# Editing a minibinder against an SCP-2 sterol carrier protein

The target is an SCP-2 family sterol carrier protein from an Actinomycetes bacterium.

Target sequence: MDIRAFFESLPAKADPADIAGIDNTYCFVIENTGTWNVTIRDSSVTVGEGEAAADTTFRLSAETFEKLADGKQNPMMAYMTGKLKVEGDLGAATKLQHLF

Starting binder: SRMEEYRRKAEFLEIVFETGEYDFIAEELYEKLEKLYEDFLEYVRRNPDVDPRLERELRRLFRKVFRLAERAVRRQRRRARQ

Predicted complex (target, then binder):
Amino acid sequence: MDIRAFFESLPAKADPADIAGIDNTYCFVIENTGTWNVTIRDSSVTVGEGEAAADTTFRLSAETFEKLADGKQNPMMAYMTGKLKVEGDLGAATKLQHLF
Amino acid sequence: SRMEEYRRKAEFLEIVFETGEYDFIAEELYEKLEKLYEDFLEYVRRNPDVDPRLERELRRLFRKVFRLAERAVRRQRRRARQ
């Protein structure tokens, strides 16, 4: 999968009903691939590149990210098995599943 | 530290079970909670010099998280029947 394209398409693909009421910022550090920042606010998603201060930071391999995006891996199970590292606000982290 | 890792994972599961957002995999998460607790108990057994206050706090936290997990599994099972 093209991970850059995934993030670039996210604002258009996000379902406003799934993200309604979320006001969080996220950082995705994807090993050997890149870093993206994602803001969910006002039933919409905006995306930028680069590491930024965020409510929650996710660190994971490209393989794990692709499985999450394809729906082949639940994010909480990935966390419990060590495939997803989570830093920062854990409450905000629980909302990750709404982006895939 | 290893003890702080156990605390953080248990706290995350606490939030997850309280919110109910992951109830659809509550049984799978319950299995992971059980493994986490077993690892914690083995760690404490092998490391008798851990702070006894921290050990007591983690045991209390785990008891709370198990209660929440049981409720989440019950919610999952009720929803599956409906």

Every structure and outcome here is a computed prediction, not a laboratory measurement.

## The middle of the first helix

Round 1. What does L13T do in the binder's first helix?

Result: The edit is disfavored by the calculation. Leucine rests against the target's M76 and M80, whereas threonine only grazes M80. A shorter, more polar side chain probably covers these greasy methionines less well.

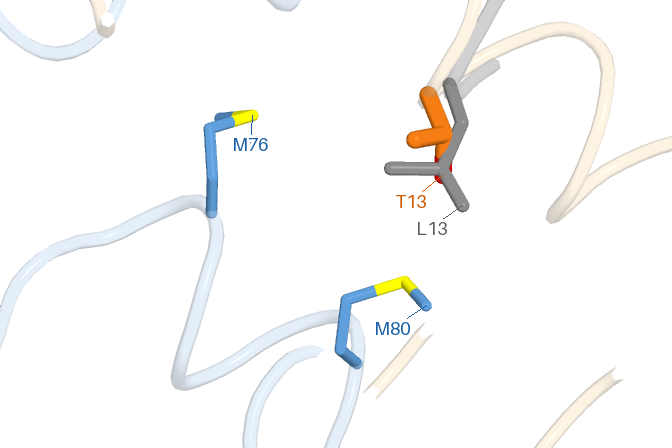
L13T near target M76 and M80, with the old side chain gray, the new one orange and target residues blue. Each close-up shows one of several predicted models, with close polar atoms joined by dashes; the discussion ignores those that don't recur across predictions.

Round 2. How does F12V fare next door?

Result: The calculation favors it, and V12 enters the working design. Phenylalanine touches target M76, Y79, V86, L90, A93 and T94, of which valine keeps only Y79 and L90. Binder K9, I15 and K32 gain contacts with target M80, T94 and T81 respectively, while binder L13 and L29 lose target M76. This reshuffling does not clearly explain the gain.

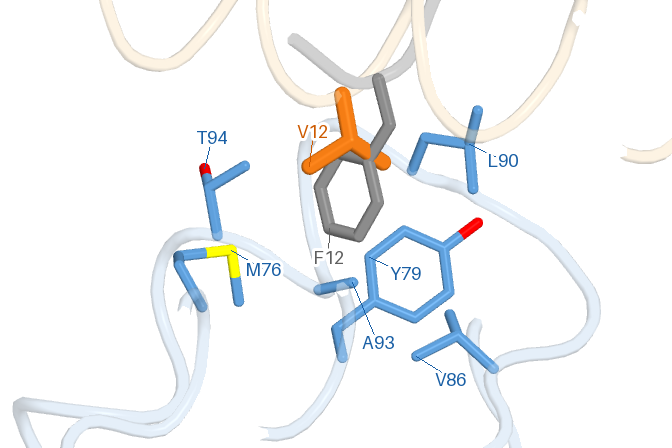
F12V among target M76, Y79, V86, L90, A93 and T94.

## The loop between the helices

Round 3. What happens with Y22H in the binder's loop?

Result: Histidine is disfavored. Tyrosine lies against target N74, M76 and Q97 and hydrogen-bonds to the backbone of T94. Histidine keeps M76 and hydrogen-bonds to N74, but its smaller, more polar ring seems unable to span the site to T94 and Q97.

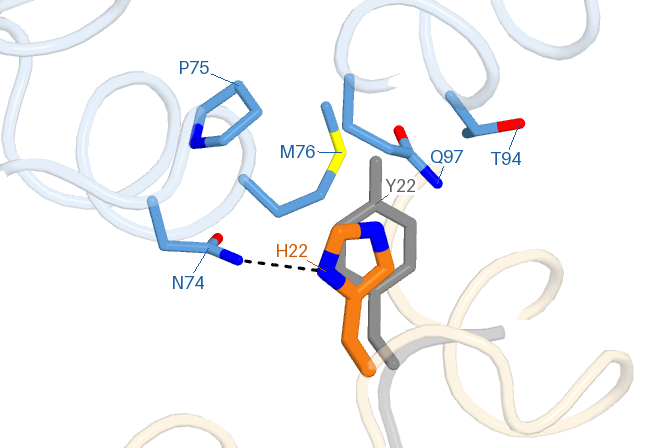
Y22H beside target N74, M76, T94 and Q97.

Round 4. What comes of reversing a loop charge with E21K?

Result: The calculation strongly disfavors it. Binder E21 only brushes target T94, K95, Q97 and H98 in the working design, though it forms a salt bridge with K95 in the starting one. With lysine, the binder cannot be placed reliably, so repulsion from K95 is only a plausible guess.

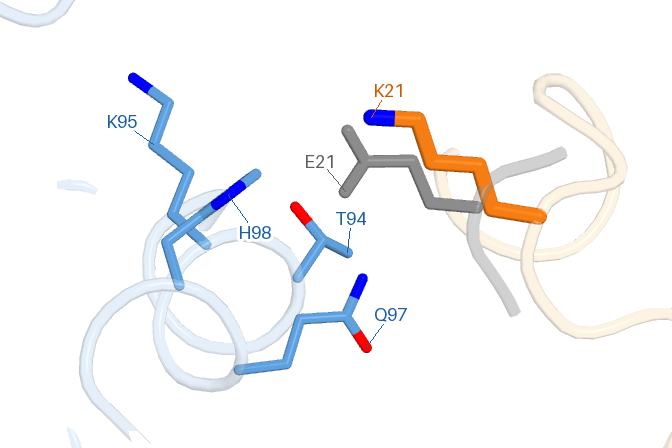
E21K near target T94, K95, Q97 and H98.

Round 5. How does the loop respond to Y22T?

Result: Threonine is strongly disfavored. It merely skims target N74 and Q97, giving up tyrosine's contact with M76 and its bond to T94. Binder I15 and E28 also lose target L90 and M77 respectively, suggesting that the ring helps seat the wider interface.

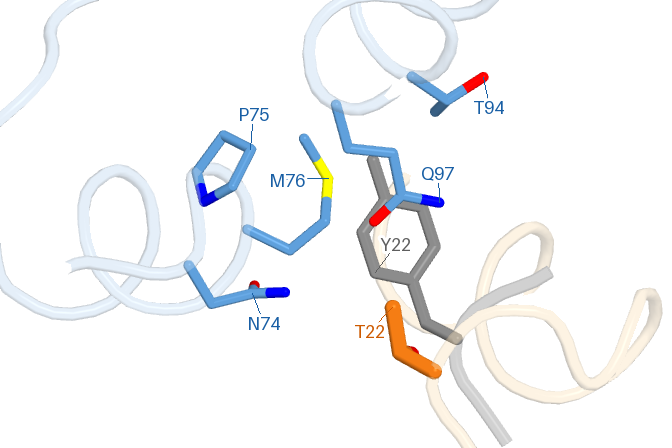
Y22T with target N74, M76, T94 and Q97.

## Aliphatic side chains in and around the loop

Round 6. Does swapping isomers in the first helix, with I15L, matter?

Result: Yes, the swap is strongly disfavored by the calculation. Isoleucine sits against target L90 and T94, while leucine makes only glancing contact with those two and G91. The two side chains are similarly greasy, so the branch position probably decides the fit.

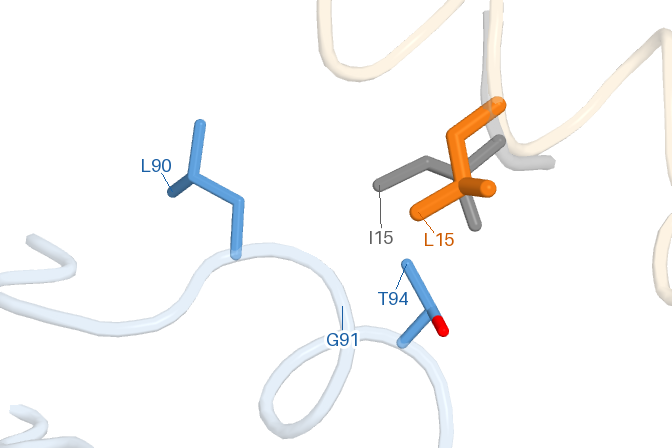
I15L beside target L90, G91 and T94.

Round 7. What about V16T, one residue along?

Result: This edit is heavily disfavored. Valine contacts target M76, and the threonine variant yields no trustworthy bound arrangement. Trading a methyl for a hydroxyl preserves shape, which points to a possible cost of burying a polar group.

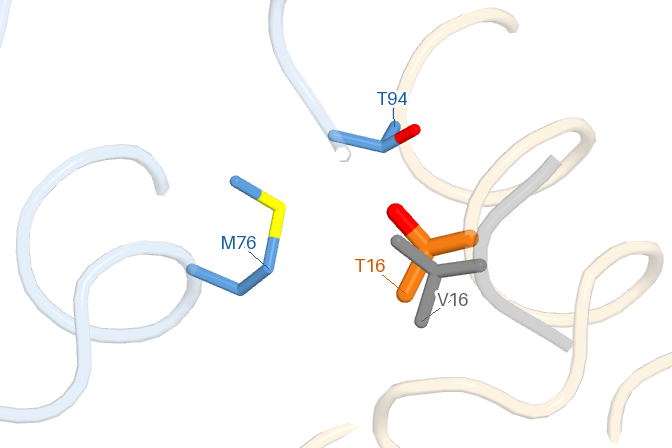
V16T near target M76 and T94.

Round 8. How does V16L, a larger nonpolar option, compare with the working design?

Result: The calculation strongly disfavors leucine. Valine's contact with target M76 gives way to an uncertain placement of the whole binder. Together with threonine, this suggests that both size and polarity are constrained here.

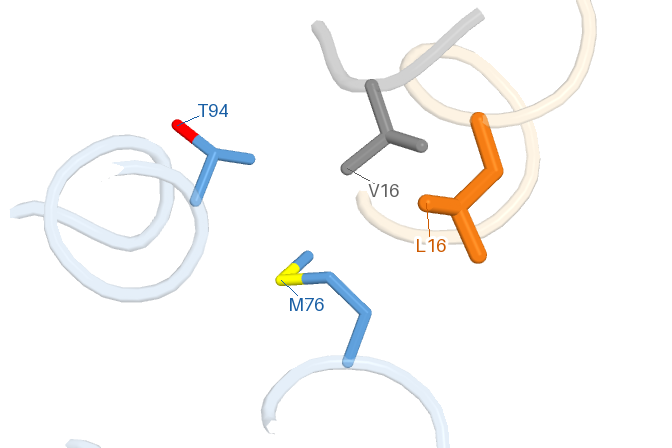
V16L near target M76 and T94.

Round 9. What follows from L29I in the second helix?

Result: It is sharply disfavored. Leucine leans on target M77, but the isoleucine complex is too uncertain to interpret. Branching next to the backbone may suit this helix or its packing poorly.

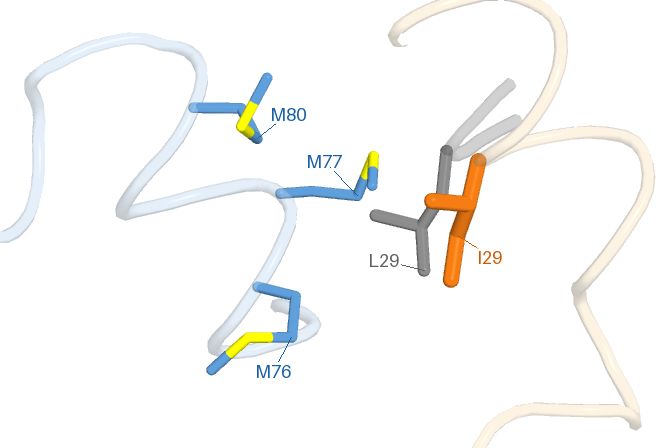
L29I with target M76, M77 and M80.

Round 10. What does Y22I do back in the loop?

Result: Isoleucine is strongly disfavored by the calculation. Tyrosine bridges target N74, M76, T94 and Q97, while the variant has no dependable docking position. Hydrophobicity alone apparently cannot replace a broad, flat ring.

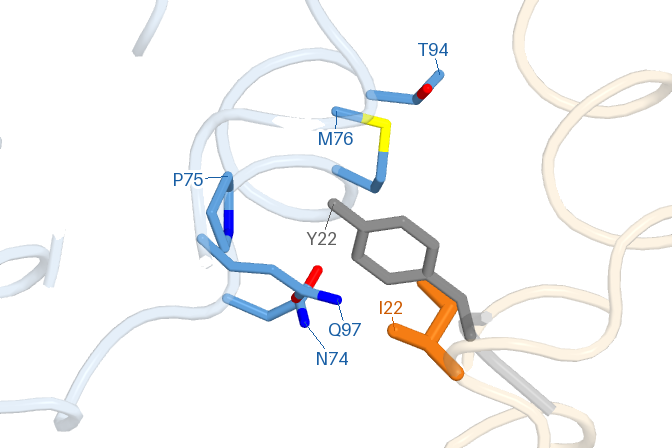
Y22I beside target N74, M76, T94 and Q97.

## Around the target's methionines

Round 11. What is the effect of K32A in the second helix?

Result: The calculation favors alanine, which joins V12 in the working design. Lysine touches target M77, M80 and T81, and alanine retains both methionines. Binder L36 now reaches target M80, and binder K9 hydrogen-bonds to that residue's backbone. Removing a long, charged side chain may let the helix settle against this nonpolar patch.

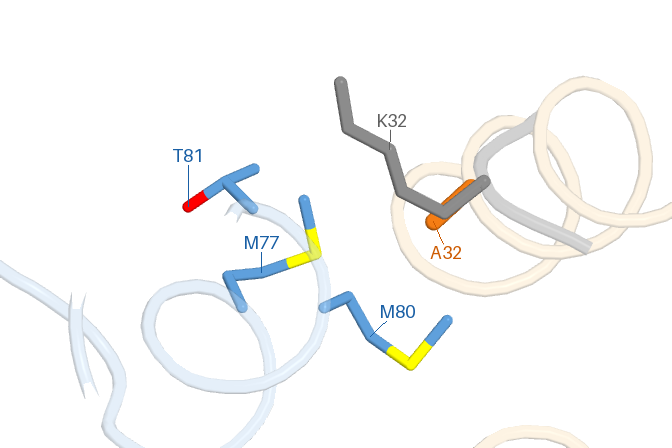
K32A next to target M77, M80 and T81.

Round 12. How does Y22I fare with A32 in place?

Result: It is disfavored again, though less severely. Isoleucine contacts target M76 and Q97 but lacks tyrosine's contact with N74 and its backbone bond to T94. It seems to cover only part of the ring's site.

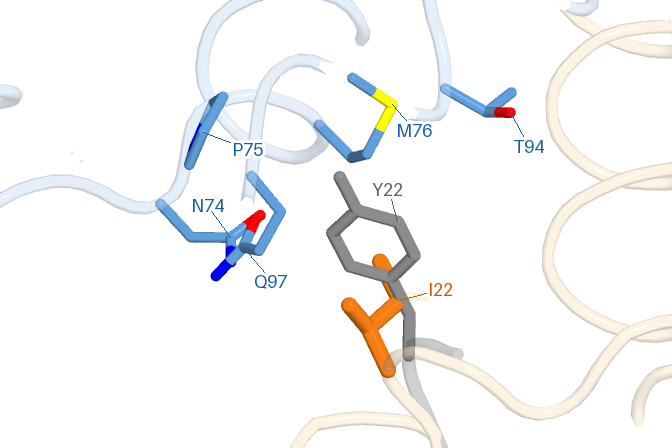
Y22I shown with target N74, M76, T94 and Q97.

Round 13. What happens when V12F restores the first helix's original residue?

Result: The reversal is favored by the calculation, so the working design now carries F12 and A32. Phenylalanine keeps valine's contacts with target Y79 and L90 and adds M76, M80 and T94. Binder R8 regains target L90 and its hydrogen bonds to the backbone of V86 and G88, although some contacts go, including binder K9's bond to target M80. Since valine is preferred alongside K32, the choice at position 12 appears to depend on position 32.

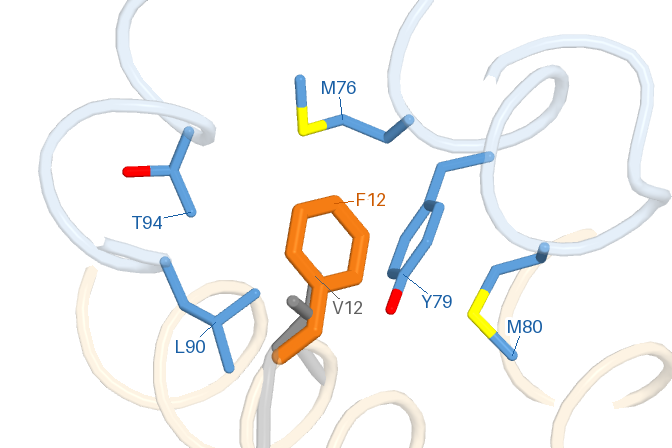
V12F among target M76, Y79, M80, L90 and T94.

Round 14. What does L36F bring to the second helix?

Result: The calculation strongly disfavors it. Leucine now has only slight contact with target M80, and phenylalanine presses against it. Despite some gains elsewhere, binder F12, I15 and A32 lose target M80, T94 and M77 respectively. The extra bulk may shift the binder off its central contacts.

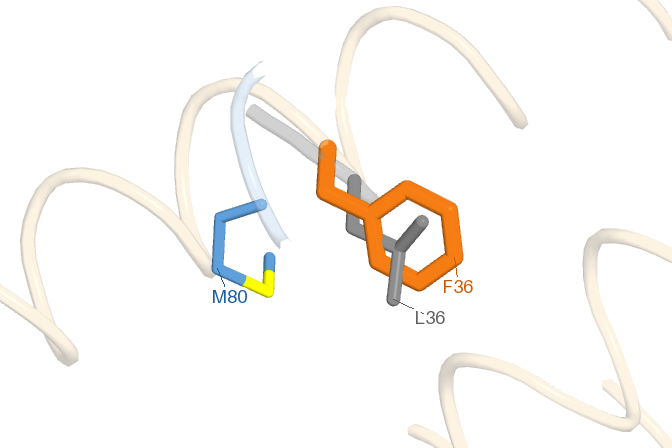
L36F beside target M80.

## Along the target's helix from L90 to H98

Round 15. How does E11I play out in the binder's first helix?

Result: The calculation is essentially indifferent, and E11 stays. Isoleucine rests on target L90, which glutamate hardly reaches, but this added contact brings no evident benefit.

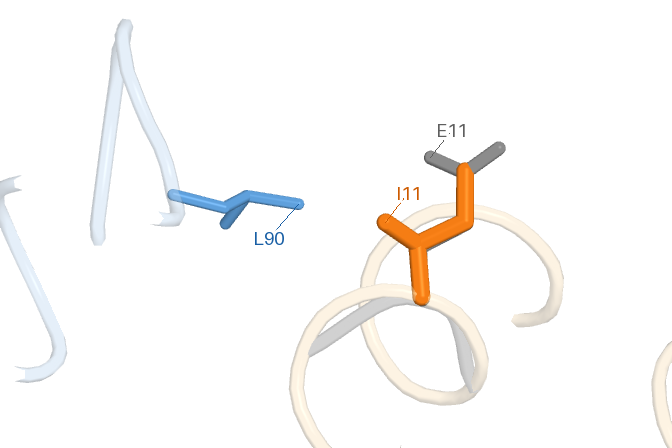
E11I next to target L90.

Round 16. What if Y22F removes the loop tyrosine's hydroxyl?

Result: The edit is about neutral, so the working design keeps Y22. Phenylalanine holds on to target M76 and Q97 and replaces the hydrogen bond to T94 with a packing contact. The six-membered ring therefore seems to matter more than the hydroxyl.

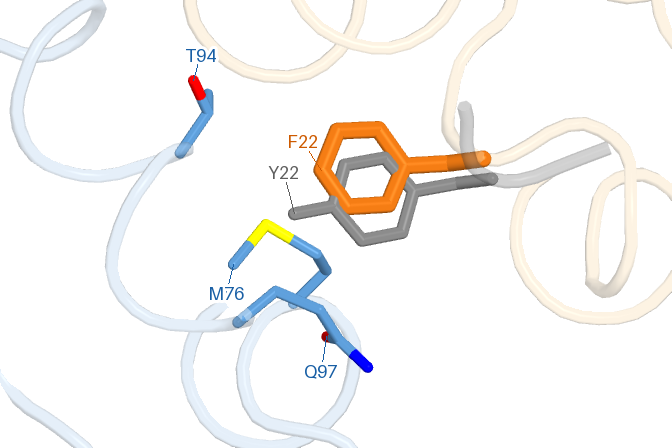
Y22F with target M76, T94 and Q97.

Round 17. What does the neighboring loop edit E21Y do?

Result: Tyrosine is strongly disfavored by the calculation. Glutamate forms a salt bridge with target K95 in this working design, whereas tyrosine touches Q97 and hydrogen-bonds to H98. Binder R8 also loses target G88 and L90, and binder F12 loses target M80. As with E21K, losing the negative charge is a likely cost.

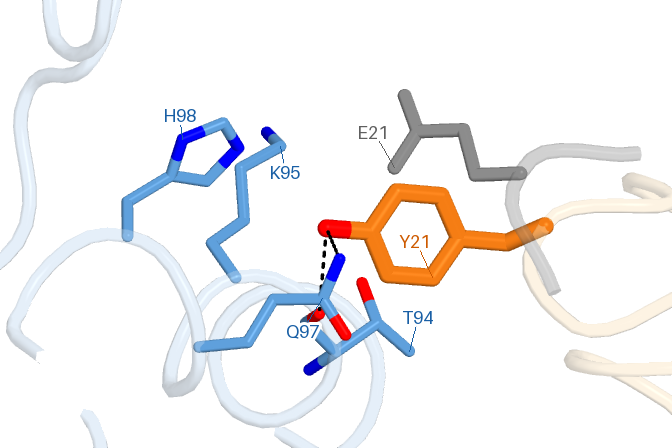
E21Y near target T94, K95, Q97 and H98.

## The whole interface

The best design is the working design from round 13, which the calculation strongly favors over the start. The two edits at position 12 cancel, leaving K32A as the only difference.

Final binder: SRMEEYRRKAEFLEIVFETGEYDFIAEELYEALEKLYEDFLEYVRRNPDVDPRLERELRRLFRKVFRLAERAVRRQRRRARQ

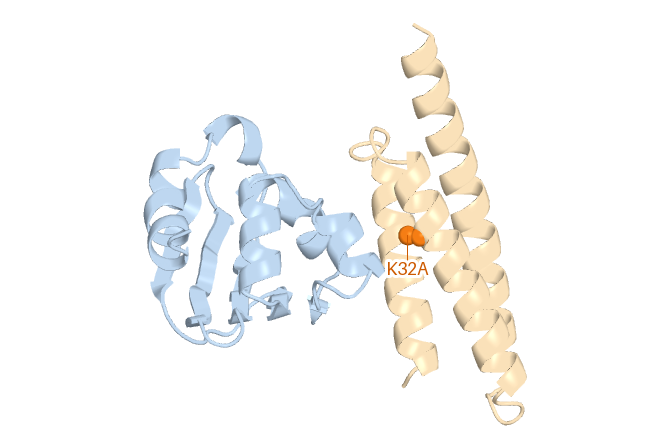
The final complex, with the target pale blue, the binder pale orange and the K32A side chain as orange spheres.

For this target, the predictions favor a closely fitted nonpolar face. Binder F12 spans target M76, Y79, M80, L90 and T94, and its ring is preferred to valine once binder position 32 is a small alanine facing target M77 and M80. Shape matters at binder I15, V16 and L29, which meet target L90 and T94, M76, and M77 respectively. Binder L13 adds nonpolar cover for target M80.

In the binder's loop, the predictions favor glutamate at 21, opposite target K95, and tyrosine or phenylalanine at 22. Binder R8 supplies modelled hydrogen bonds to the target's backbone, though no edit tests it.

The changes predicted to be worth avoiding in the binder are threonine at 13 or 16, leucine at 15 or 16, isoleucine at 29, lysine or tyrosine at 21, histidine or nonaromatic residues at 22, and a bulky ring at 36.